# Designing an antibody Fv against an actinomycete thioredoxin

The target is a thioredoxin from Actinomycetes, a small protein that carries out thiol-disulfide exchange.

Target sequence: MSNARDVTAETFDTEVLQSSKPVVVDFWADWCRPCLAFAPILDQLASDHSDKINLVKVDTEAEPQLAAKYGIMALPTLKVFVNGEVVNSLSGLRSKAALETELAGILS

Starting Fv: VH: EVQLLESGGGLVQPGGSLRLSCAASGFTPNVYSDSWVRQAPGKGLEWVSAIFRRGGSTYYADSVKGRFTISRDNSKNTLYLQMNSLRDEDTAVYYCAKEYTYDGYFALGDWGQGTLVTVSS VL: DIQMTQSPSSLSASVGDRVTITCQASQDIYKFLNWYQQRPGKAPKLLIFEASKLHTGVPSRFSGSGSGTDFTFTISSLQPEDIATYYCQQLPGATLTFGQGTKLEIK

Modelled complex:
Amino acid sequence: MSNARDVTAETFDTEVLQSSKPVVVDFWADWCRPCLAFAPILDQLASDHSDKINLVKVDTEAEPQLAAKYGIMALPTLKVFVNGEVVNSLSGLRSKAALETELAGILS
Amino acid sequence: EVQLLESGGGLVQPGGSLRLSCAASGFTPNVYSDSWVRQAPGKGLEWVSAIFRRGGSTYYADSVKGRFTISRDNSKNTLYLQMNSLRDEDTAVYYCAKEYTYDGYFALGDWGQGTLVTVSS
Amino acid sequence: DIQMTQSPSSLSASVGDRVTITCQASQDIYKFLNWYQQRPGKAPKLLIFEASKLHTGVPSRFSGSGSGTDFTFTISSLQPEDIATYYCQQLPGATLTFGQGTKLEIK
């Protein structure tokens, strides 16, 4: 079960685009079993790096226009936002250690 | 222990309709989804449709989209499959199954005995 | 759509033999693969989930391994009650796809 805040089209600007911290956006869906397996990994990442990043999630079934806007072609997909711009896009299930390597630029 | 009992199968002409039911007894915590899986005579298993417990979204195999509708009545703990515009190739034993989470993974852990649908002139 | 290739389609073996069945996915499904047994005239039953974990009550002669695209199911010492058809099943997407099945017979 994910502890990340749910973000919708109505809250995306405030929670993601206007955030002062880097935001990791987890695009997921209920039918995506790898997405559900990824959630506790992402929760631990966000907890361990809470001074560096915010973690939010977007349900792509509830927010299809938002998923289309950011070109979500496969799930799970992480989009990393810094100062309102996408700076990284990671597709697929991976370990916390792999994430820490791939996101070292915002976690250090 | 969970027991699943399908009903509603039978003989029907092409173009006809049937509604299958799957009544569940027993306590079913952690059900992720409910599915219908069918098996034509002498053939393998074919997933047909699923309804997800969270959010109630539904998904269908391409072979049945637009003709079949899965639904669930939580107050009766019963899963349904409304089958319309039936074709000869829909002839099969139809199983209901419950998908559970197992330490963060997923499997169809409970199955009914199946109900036979025969589509024939 | 993810294609599953299960091999062999049928297999004949003697009691006590080691039996191996394989399942190959057309793309990475991590460990989201299950194995089911269907005895003649019966509903399928779960044997293995997460590629390698035995479901409660499943005898230890059954095992599974693999991740990614290549998966193996093994019966270490075949018993007469193991006459059945075995199916792999992938589940990372919205659809649940079964392999074509492997019909196991005793010589």
């Amino acid at each position: 079960m994910s502890n990340a805040r749910d973000v919708t089209a109505e809250t995306f600007d405030t929670e993601v685009l206007q955030s002062s911290k880097p935001v990791v956006v987890d695009f997921w869906a209920d039918w995506c079993r790898p997405c559900l397996a990824f959630a506790p990994i992402l929760d631990q990442l966000a907890s361990d790096h809470s001074d560096k990043i915010n973690l939010v999630k977007v349900d792509t079934e509830a927010e299809p226009q938002l998923a289309a806007k950011y070109g979500i072609m496969a799930l799970p997909t992480l989009k990393v936002f810094v100062n309102g711009e996408v700076v990284n896009s990671l597709s697929g299930l991976r370990s916390k250690a792999a994430l820490e390597t791939e996101l070292a630029g915002i976690l250090s | 222990e969970v027991q699943l009992l399908e009903s509603g199968g039978g003989l029907v002409q092409p173009g006809g309709s049937l509604r299958l039911s799957c009544a569940a007894s027993g306590f079913t915590p952690n059900v992720y989804s409910d599915s219908w899986v069918r098996q034509a005579p002498g053939k393998g298993l074919e997933w047909v449709s699923a309804i997800f417990r969270r959010g109630g979204s539904t998904y269908y195999a391409d072979s049945v989209k637009g003709r079949f509708t899965i639904s669930r009545d939580n107050s009766k703990n019963t899963l349904y499959l409304q089958m319309n515009s039936l074709r000869d190739e829909d002839t099969a034993v139809y199983y209901c199954a419950k998908e559970y989470t197992y330490d963060g993974y997923f499997a169809l852990g409970d199955w009914g005995q199946g109900t036979l649908v025969t589509v024939s002139s | 759509d993810i294609q599953m290739t299960q091999s062999p389609s049928s297999l004949s073996a003697s009691v006590g033999d080691r039996v191996t069945i394989t399942c190959q996915a057309s793309q990475d499904i991590y460990k989201f693969l299950n194995w089911y047994q269907q005895r003649p005239g019966k509903a399928p039953k779960l044997l293995i989930f997460e590629a390698s974990k035995l479901h409660t009550g499943v005898p230890s002669r059954f095992s599974g391994s693999g991740s990614g695209t290549d998966f193996t199911f093994t019966i270490s010492s075949l018993q007469p009650e193991d006459i059945a058809t075995y199916y792999c099943q992938q589940l990372p997407g919205a659809t649940l796809t079964f392999g074509q099945g492997t019909k196991l017979e005793i010589k």

The site runs from Asp30 through Trp31, Arg33 and Pro34 to Leu36, with Leu93 and the acidic Asp59 and Glu61 nearby. Binder residues are always labelled heavy or light, and unlabelled residues belong to the target. Numbering is sequential along each chain. All structures and binding outcomes here are computed predictions, not measurements.

## 1. Heavy Ser57Arg, light Gly93Ile

As a result of these replacements, predicted affinity increases over the starting design. Heavy Ser57 in CDR-H2 has no lasting contact, whereas arginine forms salt bridges with Asp30 and Asp59 and lies against Glu61. In CDR-L3, light position 93 trades a backbone hydrogen bond to Arg33 for packing against Trp31. Charge pairing and nonpolar burial may both contribute. This mutant becomes the current lead.

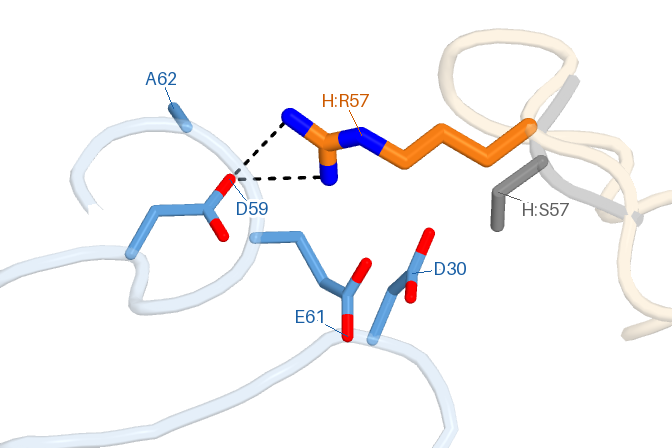
Heavy Ser57Arg, with the old side chain gray, the new one orange, and target Asp30, Asp59, Glu61 and Ala62 blue. The close-ups each come from a single predicted structure, whose polar contacts are dashed; only those that persist from model to model count as bonds in the text.

## 2. Light Lys31Arg, light Pro92Lys

The computed binding call for this pair is a gain. Neither residue at light position 31 holds a target contact, and light Lys92 rests against Pro34 just as proline does. Light Leu91 picks up packing against Arg33 while light Phe32 loses Leu93, so the contacts offer no clear explanation. Both replacements carry forward.

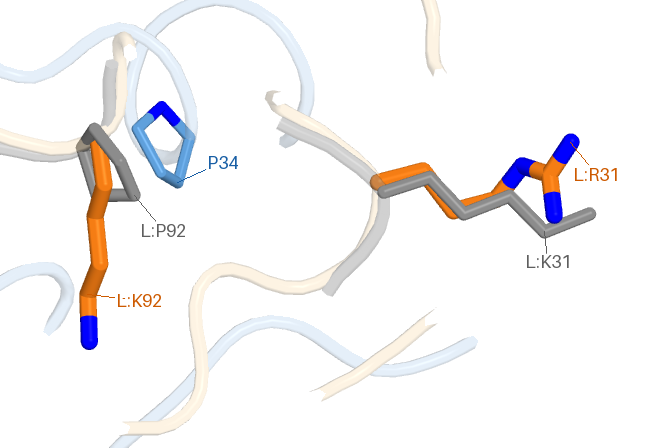
Light Pro92Lys and light Lys31Arg, with target Pro34.

## 3. Light Lys92Pro, light Ile93Gly

Our model estimates that these reversions diminish binding. Proline keeps the Pro34 contact. In the current lead, however, light Ile93 covers Trp31 and hydrogen-bonds to Arg33 through its backbone, while glycine only grazes them. Losing that side chain is a plausible cost. The lead stands.

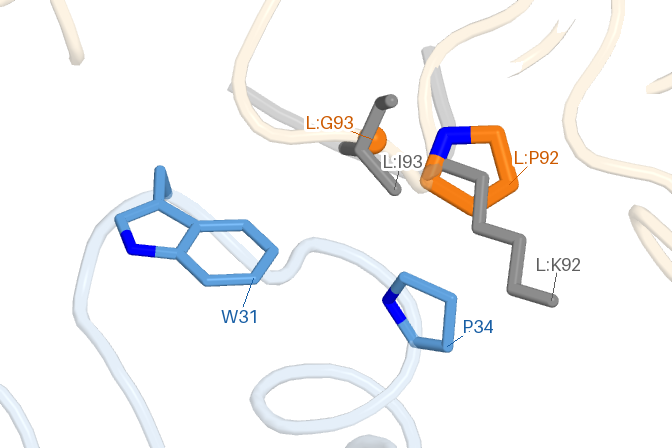
Light Lys92Pro and light Ile93Gly, with target Trp31 and Pro34.

## 4. Heavy Tyr32Arg, light Phe32Val

In the modelled complex, this mutant binds far less favorably than the current lead. Heavy Tyr32 in CDR-H1 packs against Arg33 and Leu36. Arginine gives that up and, despite a salt bridge to Asp30, brings positive charge close to Arg33, probably causing repulsion. Light Val32 reaches Pro34 but loses Arg33, and heavy Arg57 swaps its aspartate partners for Glu61. Neither replacement is kept.

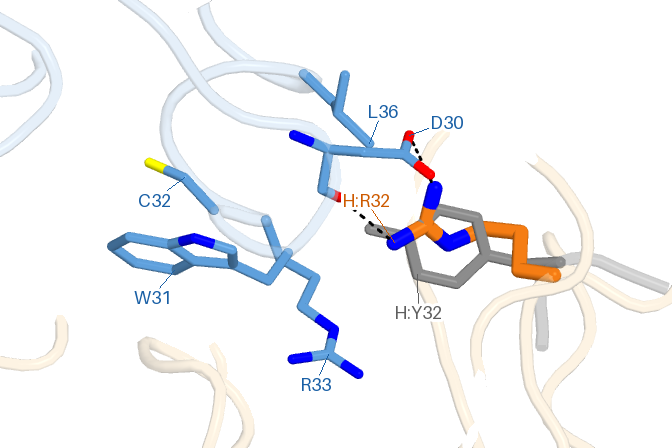
Heavy Tyr32Arg, with target Asp30, Arg33 and Leu36.

## 5. Heavy Arg57His, heavy Phe106Asp

The short version for this pair: much worse predicted binding. Histidine, shorter and mostly neutral, offers a hydrogen bond to Asp30 in place of arginine's salt bridges. In CDR-H3, heavy Asp106 pairs with Arg33 but loses phenylalanine's contact with Leu36. Heavy Glu99 already pairs with Arg33 in the starting design, so another acid may add little. The lead is unchanged.

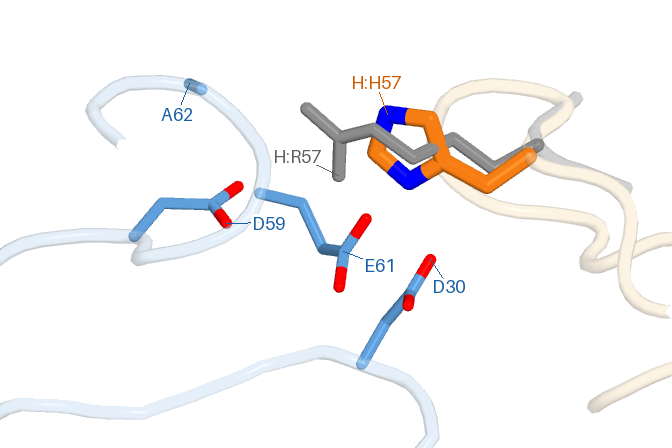
Heavy Arg57His, with target Asp30, Asp59 and Glu61.

## 6. Heavy Gly109Ala, light Leu91Asn, light Lys92Thr

This set is predicted to be a wash. Heavy position 109 has no settled contact either way, light Asn91 still meets Arg33 and adds a backbone hydrogen bond, and light Thr92 still meets Pro34. The preserved packing may explain the tolerance. None is adopted.

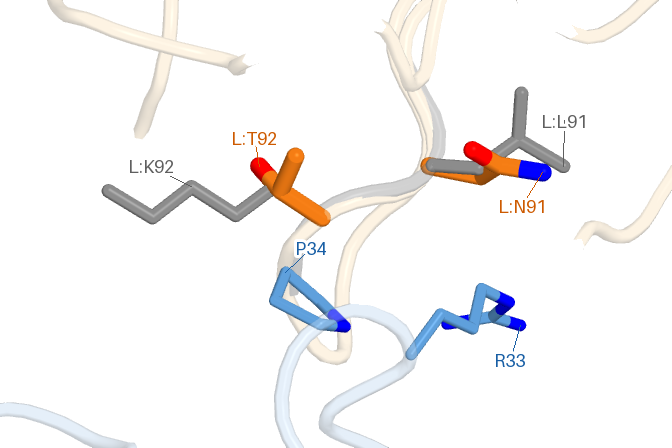
Light Lys92Thr and light Leu91Asn, with target Arg33 and Pro34.

## 7. Light Phe32Leu, light Lys92Phe

With these replacements, predicted affinity decreases sharply. Light Leu32 retains Arg33 and Pro34, and light Phe92 retains Pro34, so the contacts explain little. A flat ring at light position 32 may fit better than a branched chain, and heavy Arg54 now approaches the like-charged Lys57. The mutant is dropped.

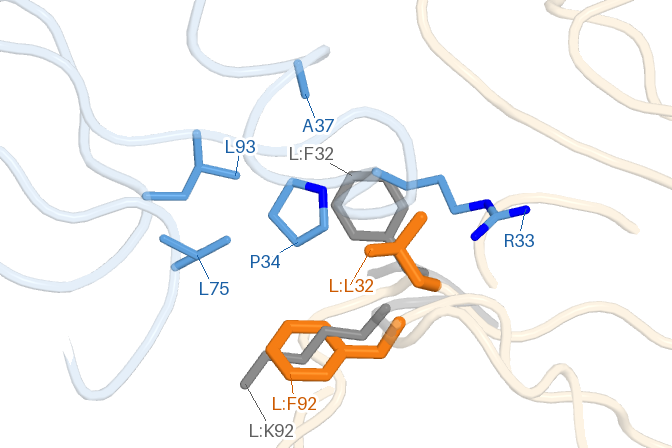
Light Phe32Leu and light Lys92Phe, with target Arg33, Pro34, Ala37 and Leu93.

## 8. Heavy Tyr32Trp, light Tyr30Met, light Ala94Ser

The computed call for this mutant is a large loss. Heavy Trp32 touches Asp30 and Leu36 but lacks tyrosine's Arg33 packing and its hydrogen bond to the Asp30 backbone. Light Met30 keeps Pro34 and Leu93 but loses the hydrogen bond to the Leu93 backbone, while light Ser94 stays against Trp31. Tryptophan's bulk and the lost polar contacts are possible causes. The lead stays.

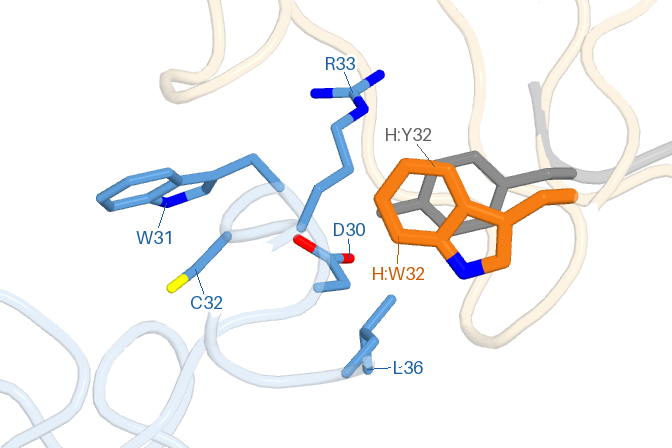
Heavy Tyr32Trp, with target Asp30, Arg33 and Leu36.

## 9. Heavy Tyr32Leu, heavy Gly55Lys, heavy Gly104Asn

Our model estimates that these replacements boost binding. Leucine keeps only the Leu36 contact, so tyrosine's hydrogen bond appears dispensable. Heavy Lys55 newly skims Asp30 and Asp59, and heavy Asn104 brushes Pro40 as well as Ala37.

The benefit may be indirect. Heavy Phe52 gains packing against Arg33, and heavy Arg54 settles against Trp28 and bridges to Asp30, although heavy Tyr59 lets go of Asp30. Extra positive charge near the acids could also help. This mutant becomes the current lead.

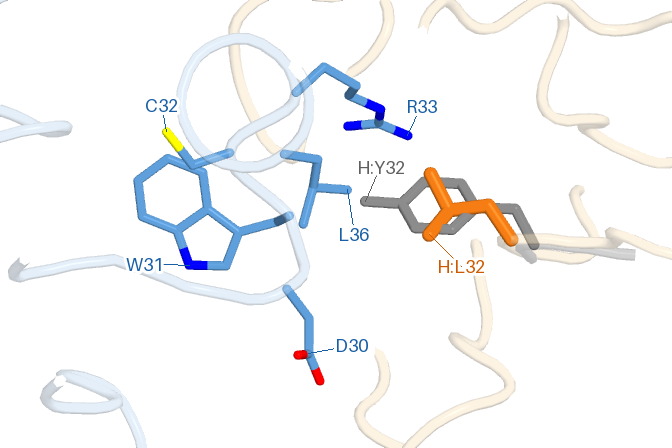
Heavy Tyr32Leu, with target Asp30, Arg33 and Leu36.

## 10. Heavy Arg57Lys, heavy Tyr59Ser, light Tyr30Trp

In the modelled complex, this mutant binds less favorably than the current lead. Heavy Lys57 meets Trp31 and Glu61 instead of bridging to the aspartates, and serine loses tyrosine's Trp31 packing and Glu61 hydrogen bond. Light Trp30 keeps Pro34 and Leu93 and adds Gly92. Heavy Lys55 pairs with Asp59, but heavy Arg54 loses its salt bridges, suggesting that geometry matters alongside charge. Nothing carries forward.

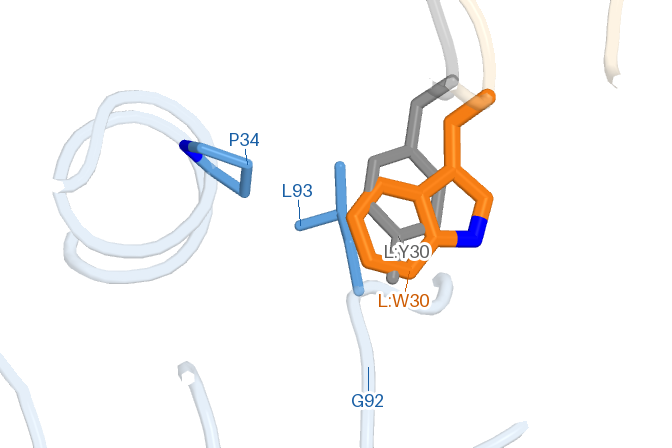
Light Tyr30Trp, with target Pro34, Gly92 and Leu93.

## 11. Heavy Leu32Glu, heavy Arg54Gly, heavy Tyr59Ala

The short version for this set: far worse binding is expected. Glycine removes the salt bridges from heavy Arg54 to Asp30 and Asp59, alanine no longer reaches Trp31 or Glu61, and glutamate makes only glancing contact with Leu36 and the like-charged Asp30. Any of these could be costly. The lead holds.

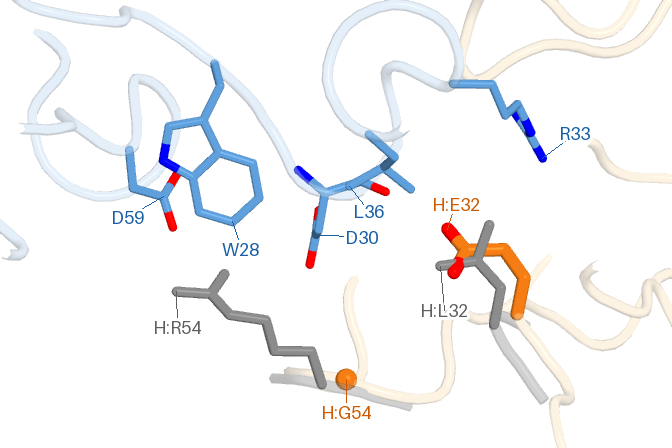
Heavy Arg54Gly and heavy Leu32Glu, with target Trp28, Asp30, Leu36 and Asp59.

## 12. Heavy Ser33Gly, heavy Phe52Ile

By prediction, this pair is likely a wash. Heavy Ser33 has only a faint Arg33 contact to lose. Heavy Ile52 keeps Asp30 and Trp31 but releases Arg33, which heavy Leu32 now contacts, perhaps in compensation. The current lead is retained.

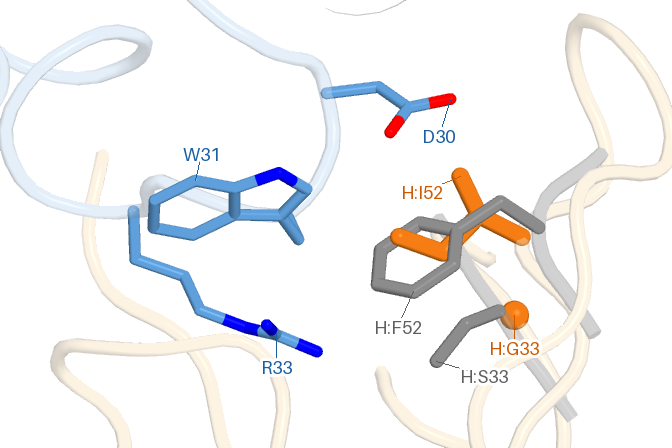
Heavy Phe52Ile and heavy Ser33Gly, with target Asp30, Trp31 and Arg33.

## 13. Heavy Leu32Asp, light Tyr30Val, light Leu91Val

As a result of these replacements, predicted affinity falls steeply. Heavy Asp32 leaves Leu36, light Val30 leaves Pro34 and Leu93, and light Val91 scarcely reaches Arg33. Heavy Arg54 also loses its salt bridges. The smaller side chains probably leave the interface underpacked, and none is kept.

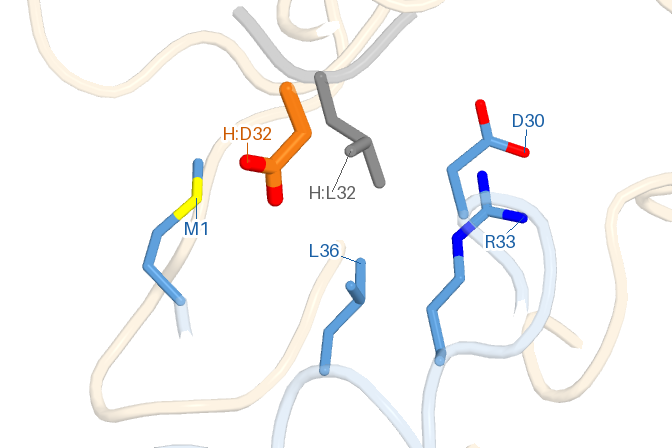
Heavy Leu32Asp, with target Asp30, Arg33 and Leu36.

## 14. Heavy Leu32Ile, heavy Phe106Pro

The computed binding call here is a loss. Both original residues pack against Leu36, whereas isoleucine only grazes it and proline retains just Arg33. New contacts elsewhere, including heavy Tyr105 against Ala37, apparently fail to make up for uncovering Leu36. The lead is unchanged.

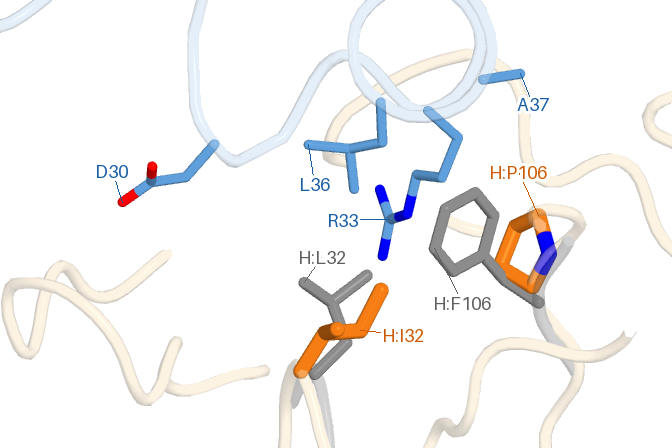
Heavy Phe106Pro and heavy Leu32Ile, with target Arg33, Leu36 and Ala37.

## 15. Heavy Phe52Arg, light Leu91His, light Lys92Leu

Our model estimates that this set greatly diminishes binding. In the current lead, heavy Phe52 lies against Asp30, Trp31 and Arg33, light Leu91 against Arg33, and light Lys92 against Pro34. The mutant cannot be placed reliably on the target, so its contacts cannot explain the result. It is set aside.

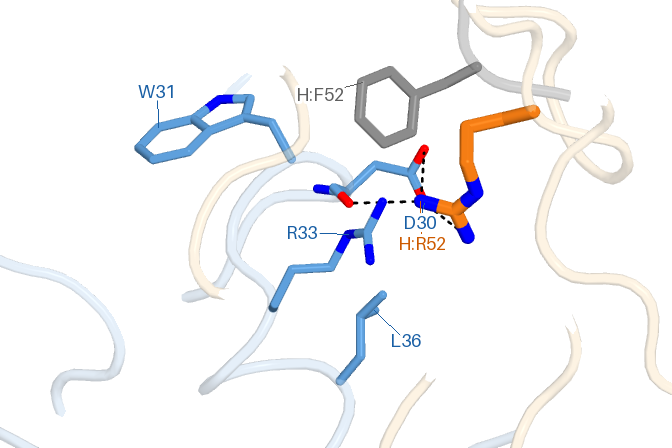
Heavy Phe52Arg, with target Asp30, Trp31 and Arg33.

## What this target wants from a binder

The best design is mutant 9, predicted to bind far better than the start through a confidently modelled interface. It combines the replacements from mutants 1, 2 and 9.

Final Fv: VH: EVQLLESGGGLVQPGGSLRLSCAASGFTPNVLSDSWVRQAPGKGLEWVSAIFRRKGRTYYADSVKGRFTISRDNSKNTLYLQMNSLRDEDTAVYYCAKEYTYDNYFALGDWGQGTLVTVSS VL: DIQMTQSPSSLSASVGDRVTITCQASQDIYRFLNWYQQRPGKAPKLLIFEASKLHTGVPSRFSGSGSGTDFTFTISSLQPEDIATYYCQQLKIATLTFGQGTKLEIK

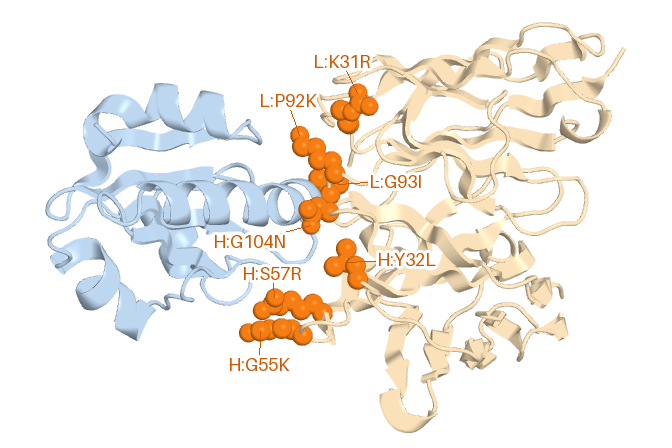
The final complex, with the target pale blue, the binder pale orange, and side chains that differ from the start as orange spheres.

Every mutant carries several replacements, so preferences at single positions remain inferences. The predictions favor arginines at heavy 54 and 57 facing Asp30 and Asp59, with heavy Glu99, never varied, opposite Arg33. Around Trp31 they favor aromatic or aliphatic cover from heavy Tyr59, light Ile93, and phenylalanine or isoleucine at heavy 52. Nonpolar heavy Leu32 and heavy Phe106 suit Leu36, while the rings of light Tyr30 and light Phe32 suit Pro34 and Leu93. Light 91 and 92 tolerate some polar residues that preserve packing.

The predictions disfavor designs that put either charge at heavy 32, remove the CDR-H2 arginines, or shrink the side chains covering Pro34 and Leu36. A new salt bridge is no assurance of better predicted binding when packing or other charge pairs are lost alongside it.